# Mutating a nanobody against S-adenosylmethionine decarboxylase

Target, S-adenosylmethionine decarboxylase proenzyme from a candidate bacterial phylum: MREQALGRHLIVEVFDADPSLLNDAQALEQLLLDAARAAHATVIQSVFHQFSPYGVSGVVVIAESHLAIHTWPEYGYAAIDIFTCGPKMDLDAAIEVIRAGLGGRIFQIEIRRGQGVQSFQCAVGA

Starting nanobody: QVQLQESGGGLVQAGGSLRLSCAASGNTSGLRLMGWYRQAPGKEREFVAAIPLSGRAFYADSVKGRFTISRDNAKNTVYLQMNSLKPEDTAVYYCASIPRRYWGQGTQVTVSS

Predicted complex (target, then binder):
Amino acid sequence: MREQALGRHLIVEVFDADPSLLNDAQALEQLLLDAARAAHATVIQSVFHQFSPYGVSGVVVIAESHLAIHTWPEYGYAAIDIFTCGPKMDLDAAIEVIRAGLGGRIFQIEIRRGQGVQSFQCAVGA
Amino acid sequence: QVQLQESGGGLVQAGGSLRLSCAASGNTSGLRLMGWYRQAPGKEREFVAAIPLSGRAFYADSVKGRFTISRDNAKNTVYLQMNSLKPEDTAVYYCASIPRRYWGQGTQVTVSS
């Protein structure tokens, strides 16, 4: 018996990635755009910021929610999250594009968001 | 530095096929994810397909089922087999590394009615 959730939220950690890639906002923007398209998401817009002396933060807004990243090039590490509210997205494809592009080792956890919202209302009064 | 060189473009009738090649040379050790993009006159360059070292390919919706990307890692070469070509596939096709964005010079594909 599977309960519906409002969304699926992948928390992704990338270790031992190439520091020069992690410090390149333009490259990371294109990588996350490609990941979104490979996952069959509908891209709305993206905003990426290059920090000085190191690091990038960015978000790709999709019709299904978003992909976001923050990097620590000095540690070879990136934190990524992918949120989707629809069944359309192929999250495995998105992760594979990111993994292939950055290298390194990936650790991921999926969190179901909004689980119980309808159940909370239904649990009252029955 | 990396150099990418596309070949295989040309004029073809609708419904026909073409096979594009992209040869990489220079310091290719960092080329893990390779892709094809295309740009029609007056339009933005758009994603077509990508292939990592593992060989699991990814495609844009507009070409899925008609185009096949492949790679020969020993030759540092990526291919795009384009079948069932349509006039809207007419564009300059570019090979690129992802995410580093080394680009080839492009090869023209023209699909006539």

The site considered here was largely helical. One part ran from target S20 to A38 and another from D92 to L102, with D18, H40, D90 and G103 in adjoining loops. It mixed small and hydrophobic residues, such as A27, L31, A93, V97 and A100, with acidic ones, such as D34 and E96.

All structures and binding outcomes below came from computational prediction, and none was measured. Each mutant was compared with the parent sequence, meaning the best design up to that point. Mutations always refer to the nanobody, which is numbered sequentially along its chain and not by an antibody scheme.

## The three CDR loops

The starting nanobody had no reliably modelled position on the target. Its first mutant, R56F+R100G, changed CDR2 and CDR3 together and had lower predicted affinity. Two long, positive side chains gave way to an aromatic ring and a glycine. The mutant could not be placed with confidence either, so there were no contacts to explain the drop, and neither mutation could be singled out.

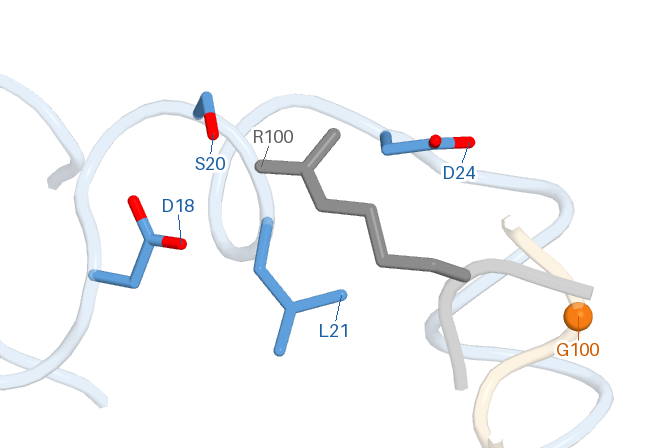
The nanobody's R100G mutation near target D18, S20, L21 and D24, with the old side chain in gray, the new one in orange and target residues in blue. Here and below, any dashes link polar atoms that lie close in one sampled model; the text counts only contacts that most of the models share.

R100Y alone was also expected to be a weaker binder. Tyrosine kept a large side chain capable of hydrogen bonding at this CDR3 position, but removed the charge. The placement remained uncertain, and the starting sequence stayed the parent.

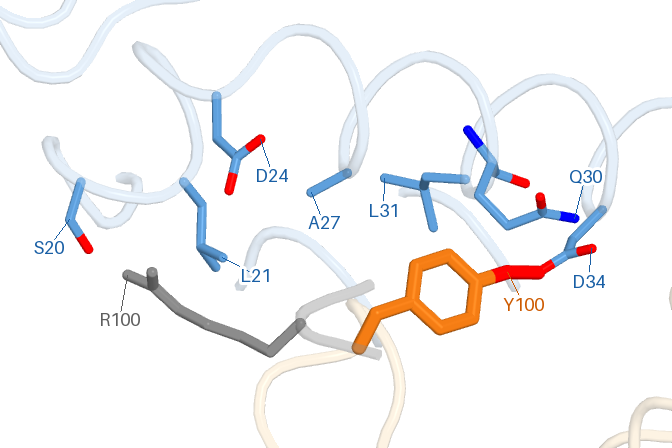
R100Y, shown with target residues including S20, L21, D24 and D34.

With L33Y, in CDR1, the modelled interface deteriorated. Tyrosine is longer and more rigid than leucine and carries a polar tip, so it needs more room. Without a dependable model of either complex, there was no telling whether that mattered.

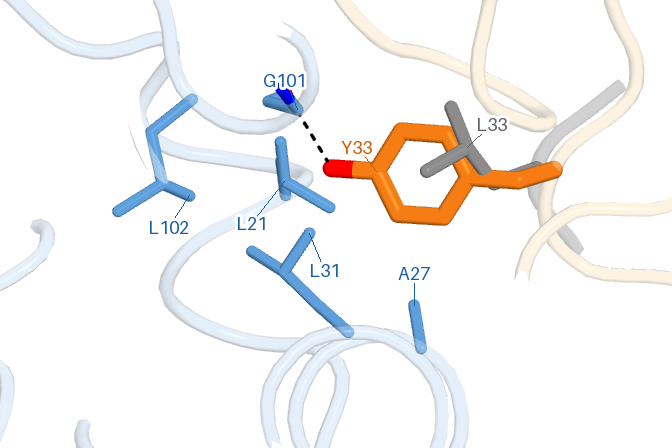
L33Y near target L21, A27, L31, G101 and L102, with the old nanobody laid onto the new pose.

Predicted affinity was lower for F58L, in CDR2. The position remained hydrophobic but traded a flat ring for a smaller, branched side chain. No trustworthy contacts were available before or after the change.

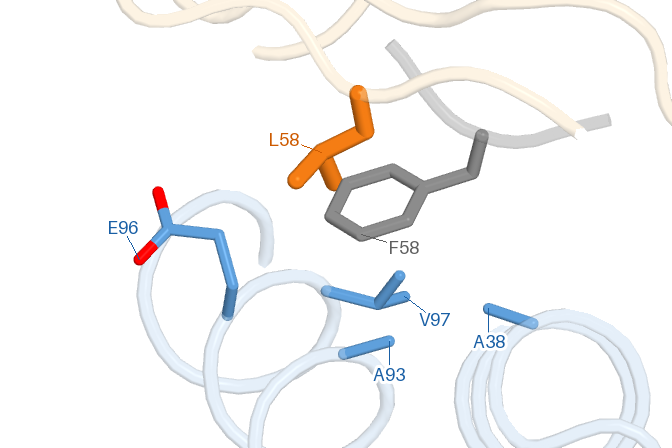
F58L beside target A38, A93, E96 and V97.

R56K was expected to weaken binding as well. Lysine preserves arginine's positive charge but has a shorter reach and fewer ways to donate hydrogen bonds. The nanobody's position was still unresolved, leaving the cause open.

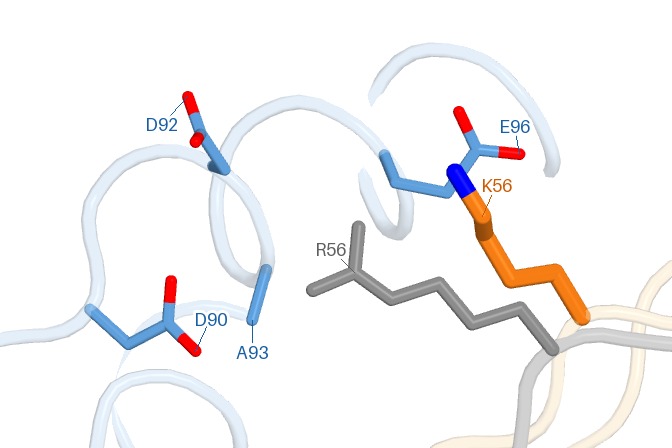
R56K with target D90, D92, A93 and E96.

The modelled interface deteriorated with P52W. This put the largest side chain into CDR2 and removed proline's constraint on the backbone. Either could matter, but the complex was too uncertain to say, and the mutation was dropped.

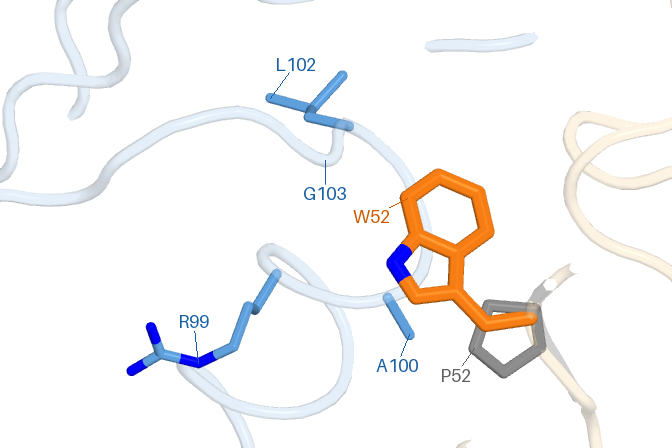
P52W near target R99, A100, L102 and G103, with the old nanobody laid onto the new pose.

G30D+R101G, spanning CDR1 and CDR3, was expected to be a stronger binder, and the nanobody now settled into a credible position. Neither D30 nor G101 of the nanobody made a consistent contact with the target, so direct interactions did not explain the gain. The pair made the nanobody less positive and moved a flexible glycine from one loop to another, which may have changed how the loops were presented. The two mutations were never separated, and both were carried forward in the new parent sequence.

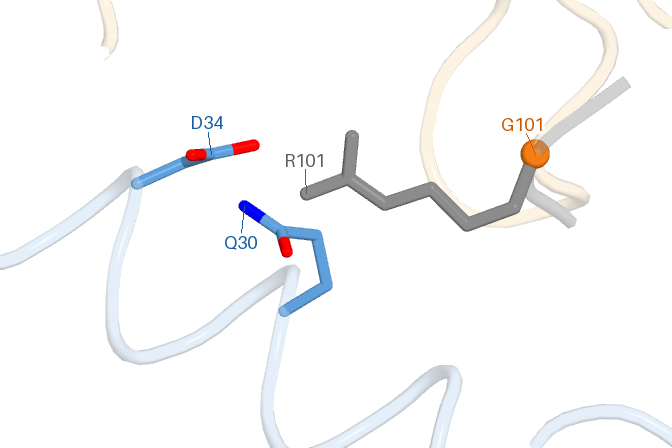
R101G, shown with target Q30 and D34.

## The CDR2 strand and its neighboring loops

On this parent, F58L gave much lower predicted affinity. The nanobody's F58 had rested against target A38, A93, E96 and V97, spanning both helical parts of the site. With leucine, the complex could no longer be modelled reliably. A broad ring probably covered this shallow, mostly nonpolar patch in a way that leucine could not, which would also fit the earlier F58L result.

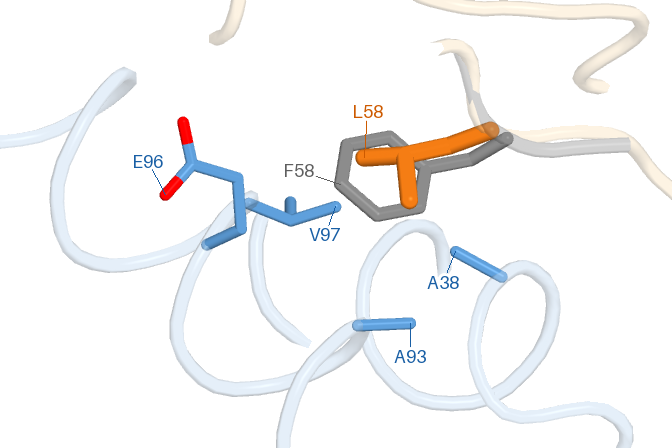
F58L among target A38, A93, E96 and V97.

Next door, Y59F was expected to be a weaker binder. The nanobody's Y59 had only grazed target R37 and H40, and phenylalanine made similarly faint contact with A38 and H40. Losing the hydroxyl left a less polar residue at the edge of the interface, but such marginal contacts did not account for the result.

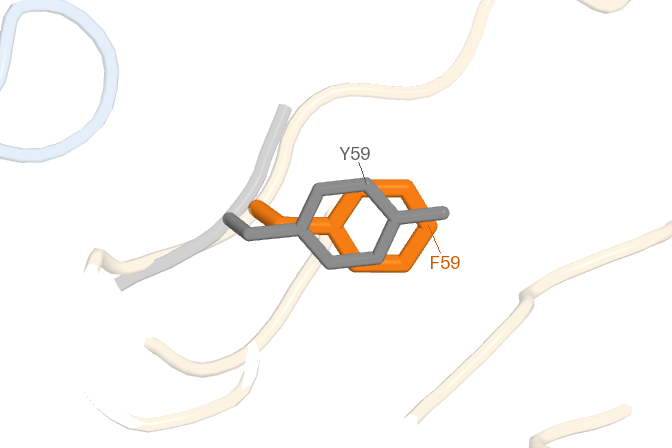
Y59F, with no target residue close enough to be drawn.

The modelled interface deteriorated sharply with R32K+R56K. In the parent sequence, R32 of CDR1 hydrogen-bonded to the backbone of target A100 and G101, while R56 of CDR2 formed a salt bridge with target D90. The double mutant lost its well-defined placement even though both charges were preserved. Arginine's flat guanidinium group can engage neighboring backbone carbonyls, such as those exposed at the end of a helix, more readily than lysine's amine. That made R32K a plausible cause, although this mutant could not divide the loss between the two changes.

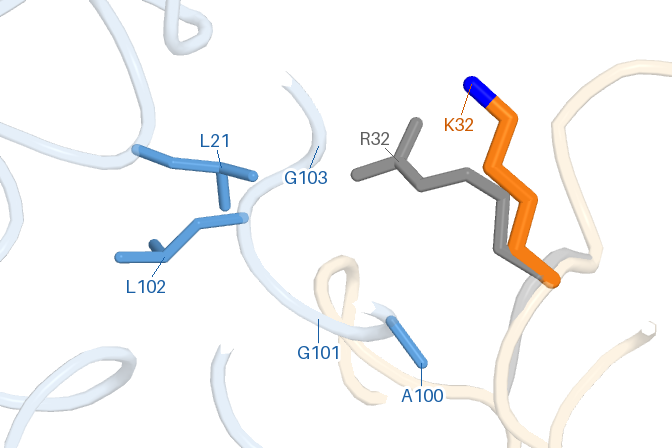
R32K near target A100, G101, L102 and G103, with the mutant laid onto the earlier design's pose.

L53R+P99A was expected to be a far weaker binder. The nanobody's L53, in CDR2, had made no lasting contact, whereas P99, in CDR3, had nestled against target L21, A27 and G101. No dependable complex emerged for the mutant. Alanine offers less nonpolar surface than proline and leaves the loop more flexible, so P99A may have been costly. The new charge at position 53 could also have contributed.

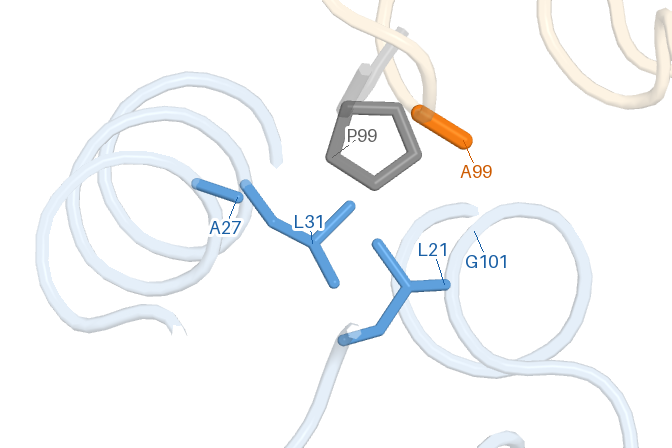
P99A near target L21, A27, L31 and G101, with the mutant laid onto the earlier design's pose.

Predicted affinity was higher with Y59D. In place of tyrosine's light contact with target R37 and H40, aspartate just brushed H40, and no new bond explained the gain. Taken with Y59F, this suggested that the position suited a polar side chain and did not need a ring. Y59D joined G30D and R101G in the parent sequence.

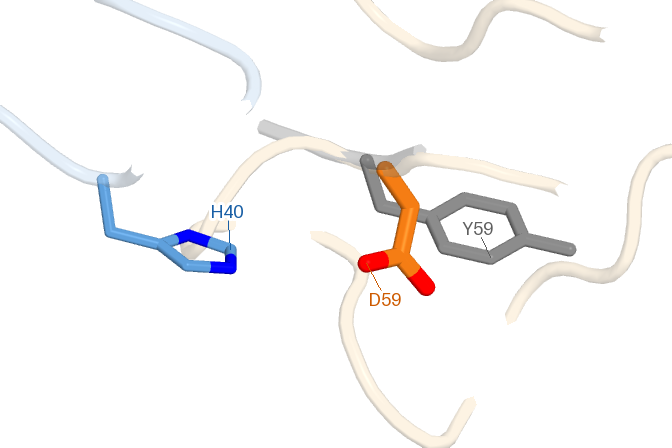
Y59D beside target H40.

F58Y made the modelled interface much worse. Phenylalanine had still been lying against target A38, A93, E96 and V97, and adding a hydroxyl left the nanobody without a reliable placement. The hydroxyl may have crowded the patch or been buried without a hydrogen-bonding partner. Since leucine had also fared poorly, the patch appeared to select for both the shape and the nonpolar character of phenylalanine.

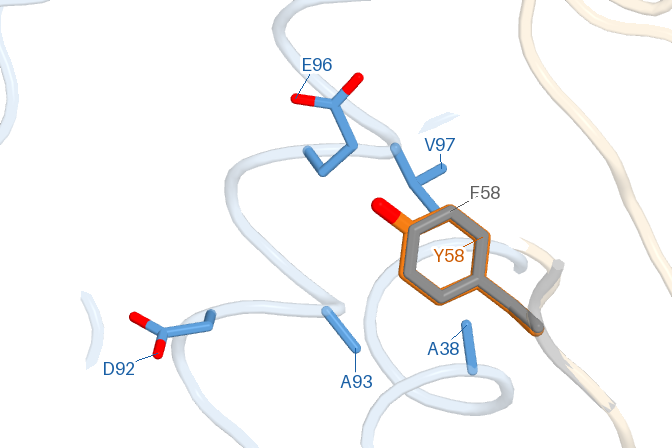
F58Y among target A38, D92, A93, E96 and V97, with the mutant laid onto the earlier design's pose.

## CDR2 against target D90 to A100

P52I was expected to be a much stronger binder. Isoleucine lay against target A100, just as proline had. The new contacts appeared in CDR3, where the nanobody's I98 now met target Q30 and L31. A branched hydrophobic residue at position 52 may have seated the whole nanobody more snugly, letting another loop reach the surface. The earlier result with tryptophan, though from an uncertain complex, suggested that extra bulk or the removal of proline was not sufficient. P52I was added to the parent sequence.

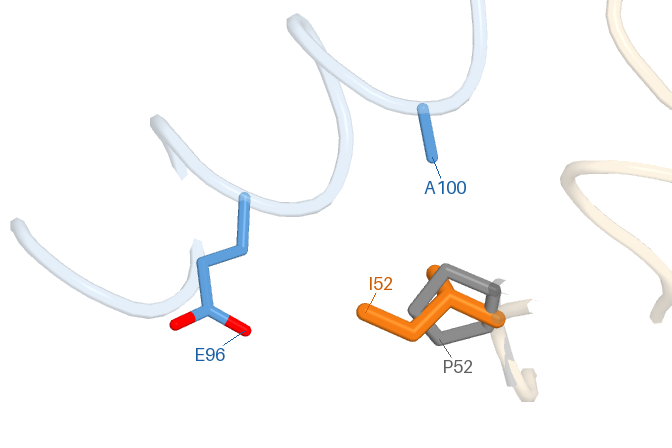
P52I with target E96 and A100.

Changing that residue again, with I52N, lowered predicted affinity greatly. Asparagine gave up the contact with target A100 and hydrogen-bonded to target E96. Elsewhere, the nanobody's L33 gained contact with target V97, and its F47 with target A38. In CDR3, however, I98 lost target Q30 and L31, and R100 lost its salt bridge with target D18. The polar side chain seemed to shift the nanobody at the expense of CDR3. A new hydrogen bond can thus accompany a poorer interface, which is why the contacts of unchanged residues need checking too.

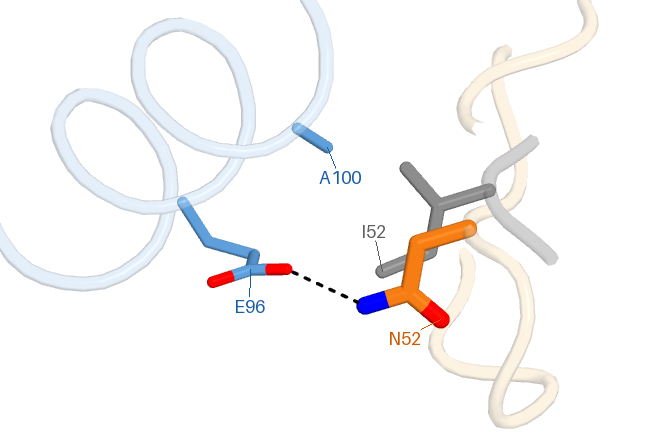
I52N with target E96 and A100.

With R56E, the modelled interface deteriorated severely. The salt bridge from the nanobody's R56 to target D90 disappeared, and the new glutamate sat close to the equally negative target E96. This corner of the target also held D92, so the reversal probably exchanged attraction for repulsion. New contacts from the nanobody's F47 to target A38 and from its D61 to target H40 did not compensate.

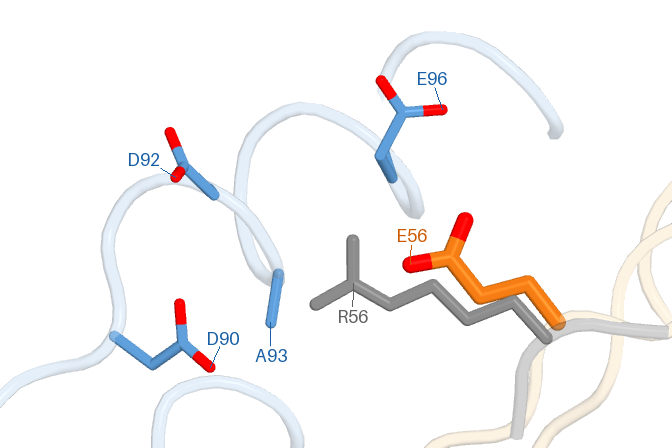
R56E facing target D90, D92, A93 and E96.

R56K left predicted affinity essentially unchanged. Lysine did not keep the salt bridge with target D90, but lay along target E96 and paired with it instead, while the nanobody's F47 gained contact with target A38. The cluster of acids evidently offered a positive side chain more than one partner. This tolerance may have depended on the rest of the nanobody, since R56K had been unfavorable in the starting sequence. It also pointed toward R32K in the earlier double mutant, though that had a different parent. With no gain from lysine, the parent sequence kept R56.

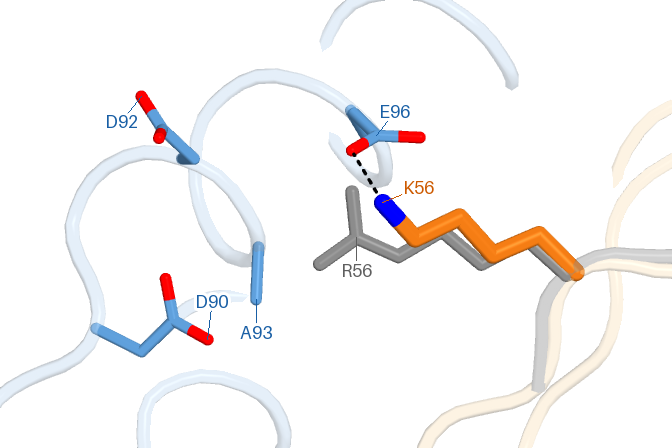
R56K facing target D90, D92, A93 and E96.

## CDR3 against target D18 to D34

R56K+I98Y was expected to be a far weaker binder. The nanobody's K56 again paired with target E96, and because R56K alone had been neutral on this parent, the loss most likely came from I98Y. Isoleucine had fitted against target Q30 and L31. Tyrosine kept L31, reached target G101 and hydrogen-bonded to target D34, but its neighbors suffered. The nanobody's P99 lost contact with target A27 and G101, and its R100 no longer lay against target L21. The larger ring apparently made room for itself by displacing the rest of the loop.

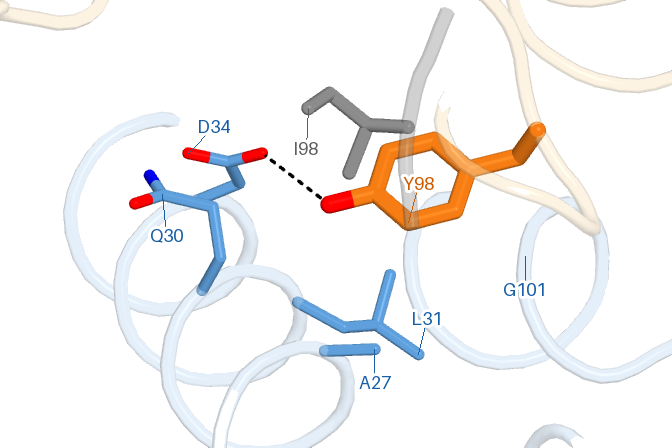
I98Y with target A27, Q30, L31, D34 and G101.

Predicted affinity fell steeply with R100Y. The nanobody's R100 had formed a salt bridge with target D18, hydrogen-bonded to target S20 and rested against target L21. Tyrosine kept the L21 contact and hydrogen-bonded to D18, but lost the charge pairing and the bond to S20. Arginine seemed to suit this spot because it combines a nonpolar stem with a charged tip that donates hydrogen bonds. Both earlier mutants that removed it had also been predicted to bind more weakly.

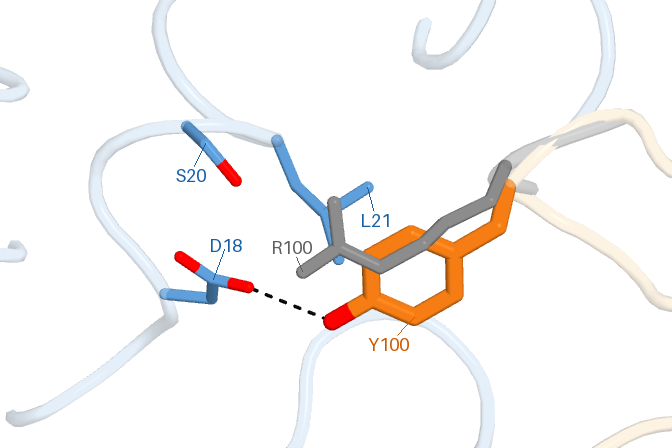
R100Y beside target D18, S20 and L21.

## The interface as a whole

The best design was G30D+P52I+Y59D+R101G. It was expected to be a much stronger binder than the starting nanobody, and its interface was modelled with confidence.

Final nanobody: QVQLQESGGGLVQAGGSLRLSCAASGNTSDLRLMGWYRQAPGKEREFVAAIILSGRAFDADSVKGRFTISRDNAKNTVYLQMNSLKPEDTAVYYCASIPRGYWGQGTQVTVSS

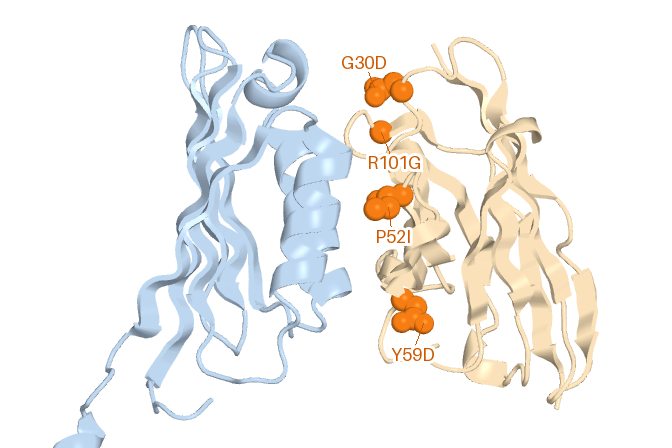
The whole final complex, with the target in pale blue, the nanobody in pale orange and the side chains that differ from the start as orange spheres.

For this target, the predictions favored a closely fitted nonpolar center. On the nanobody, that meant phenylalanine at 58 against target A38, A93 and V97, and a medium-sized, branched hydrophobic residue at 52, which joined L33 against target A100. In CDR3, it meant compact side chains, with I98 against target Q30 and L31, and P99 against target L21, A27 and G101. The evidence for P99 came only from its contacts and a double mutant.

Around that center, the predictions favored positive side chains. The nanobody's R100 served target D18, S20 and L21, and its R32 bonded to the backbone of target A100 and G101, although R32 was never mutated alone. Position 56 suited a positive charge facing target D90 or E96, with lysine matching arginine once the other mutations were in place. The framework contributed too, through Y37 with target D34, F47 with target R37 and D61 with target H40, but these positions were not varied. Aspartate at nanobody position 59 and the G30D+R101G pair were favored for reasons the contacts did not reveal.

The predictions argued against leucine or tyrosine at 58, asparagine or tryptophan at 52, a negative charge at 56, a bulky ring at 98 and the loss of arginine at 100. Above all, they favored keeping the nonpolar fit and the charge pairs intact over gaining a hydrogen bond at their expense.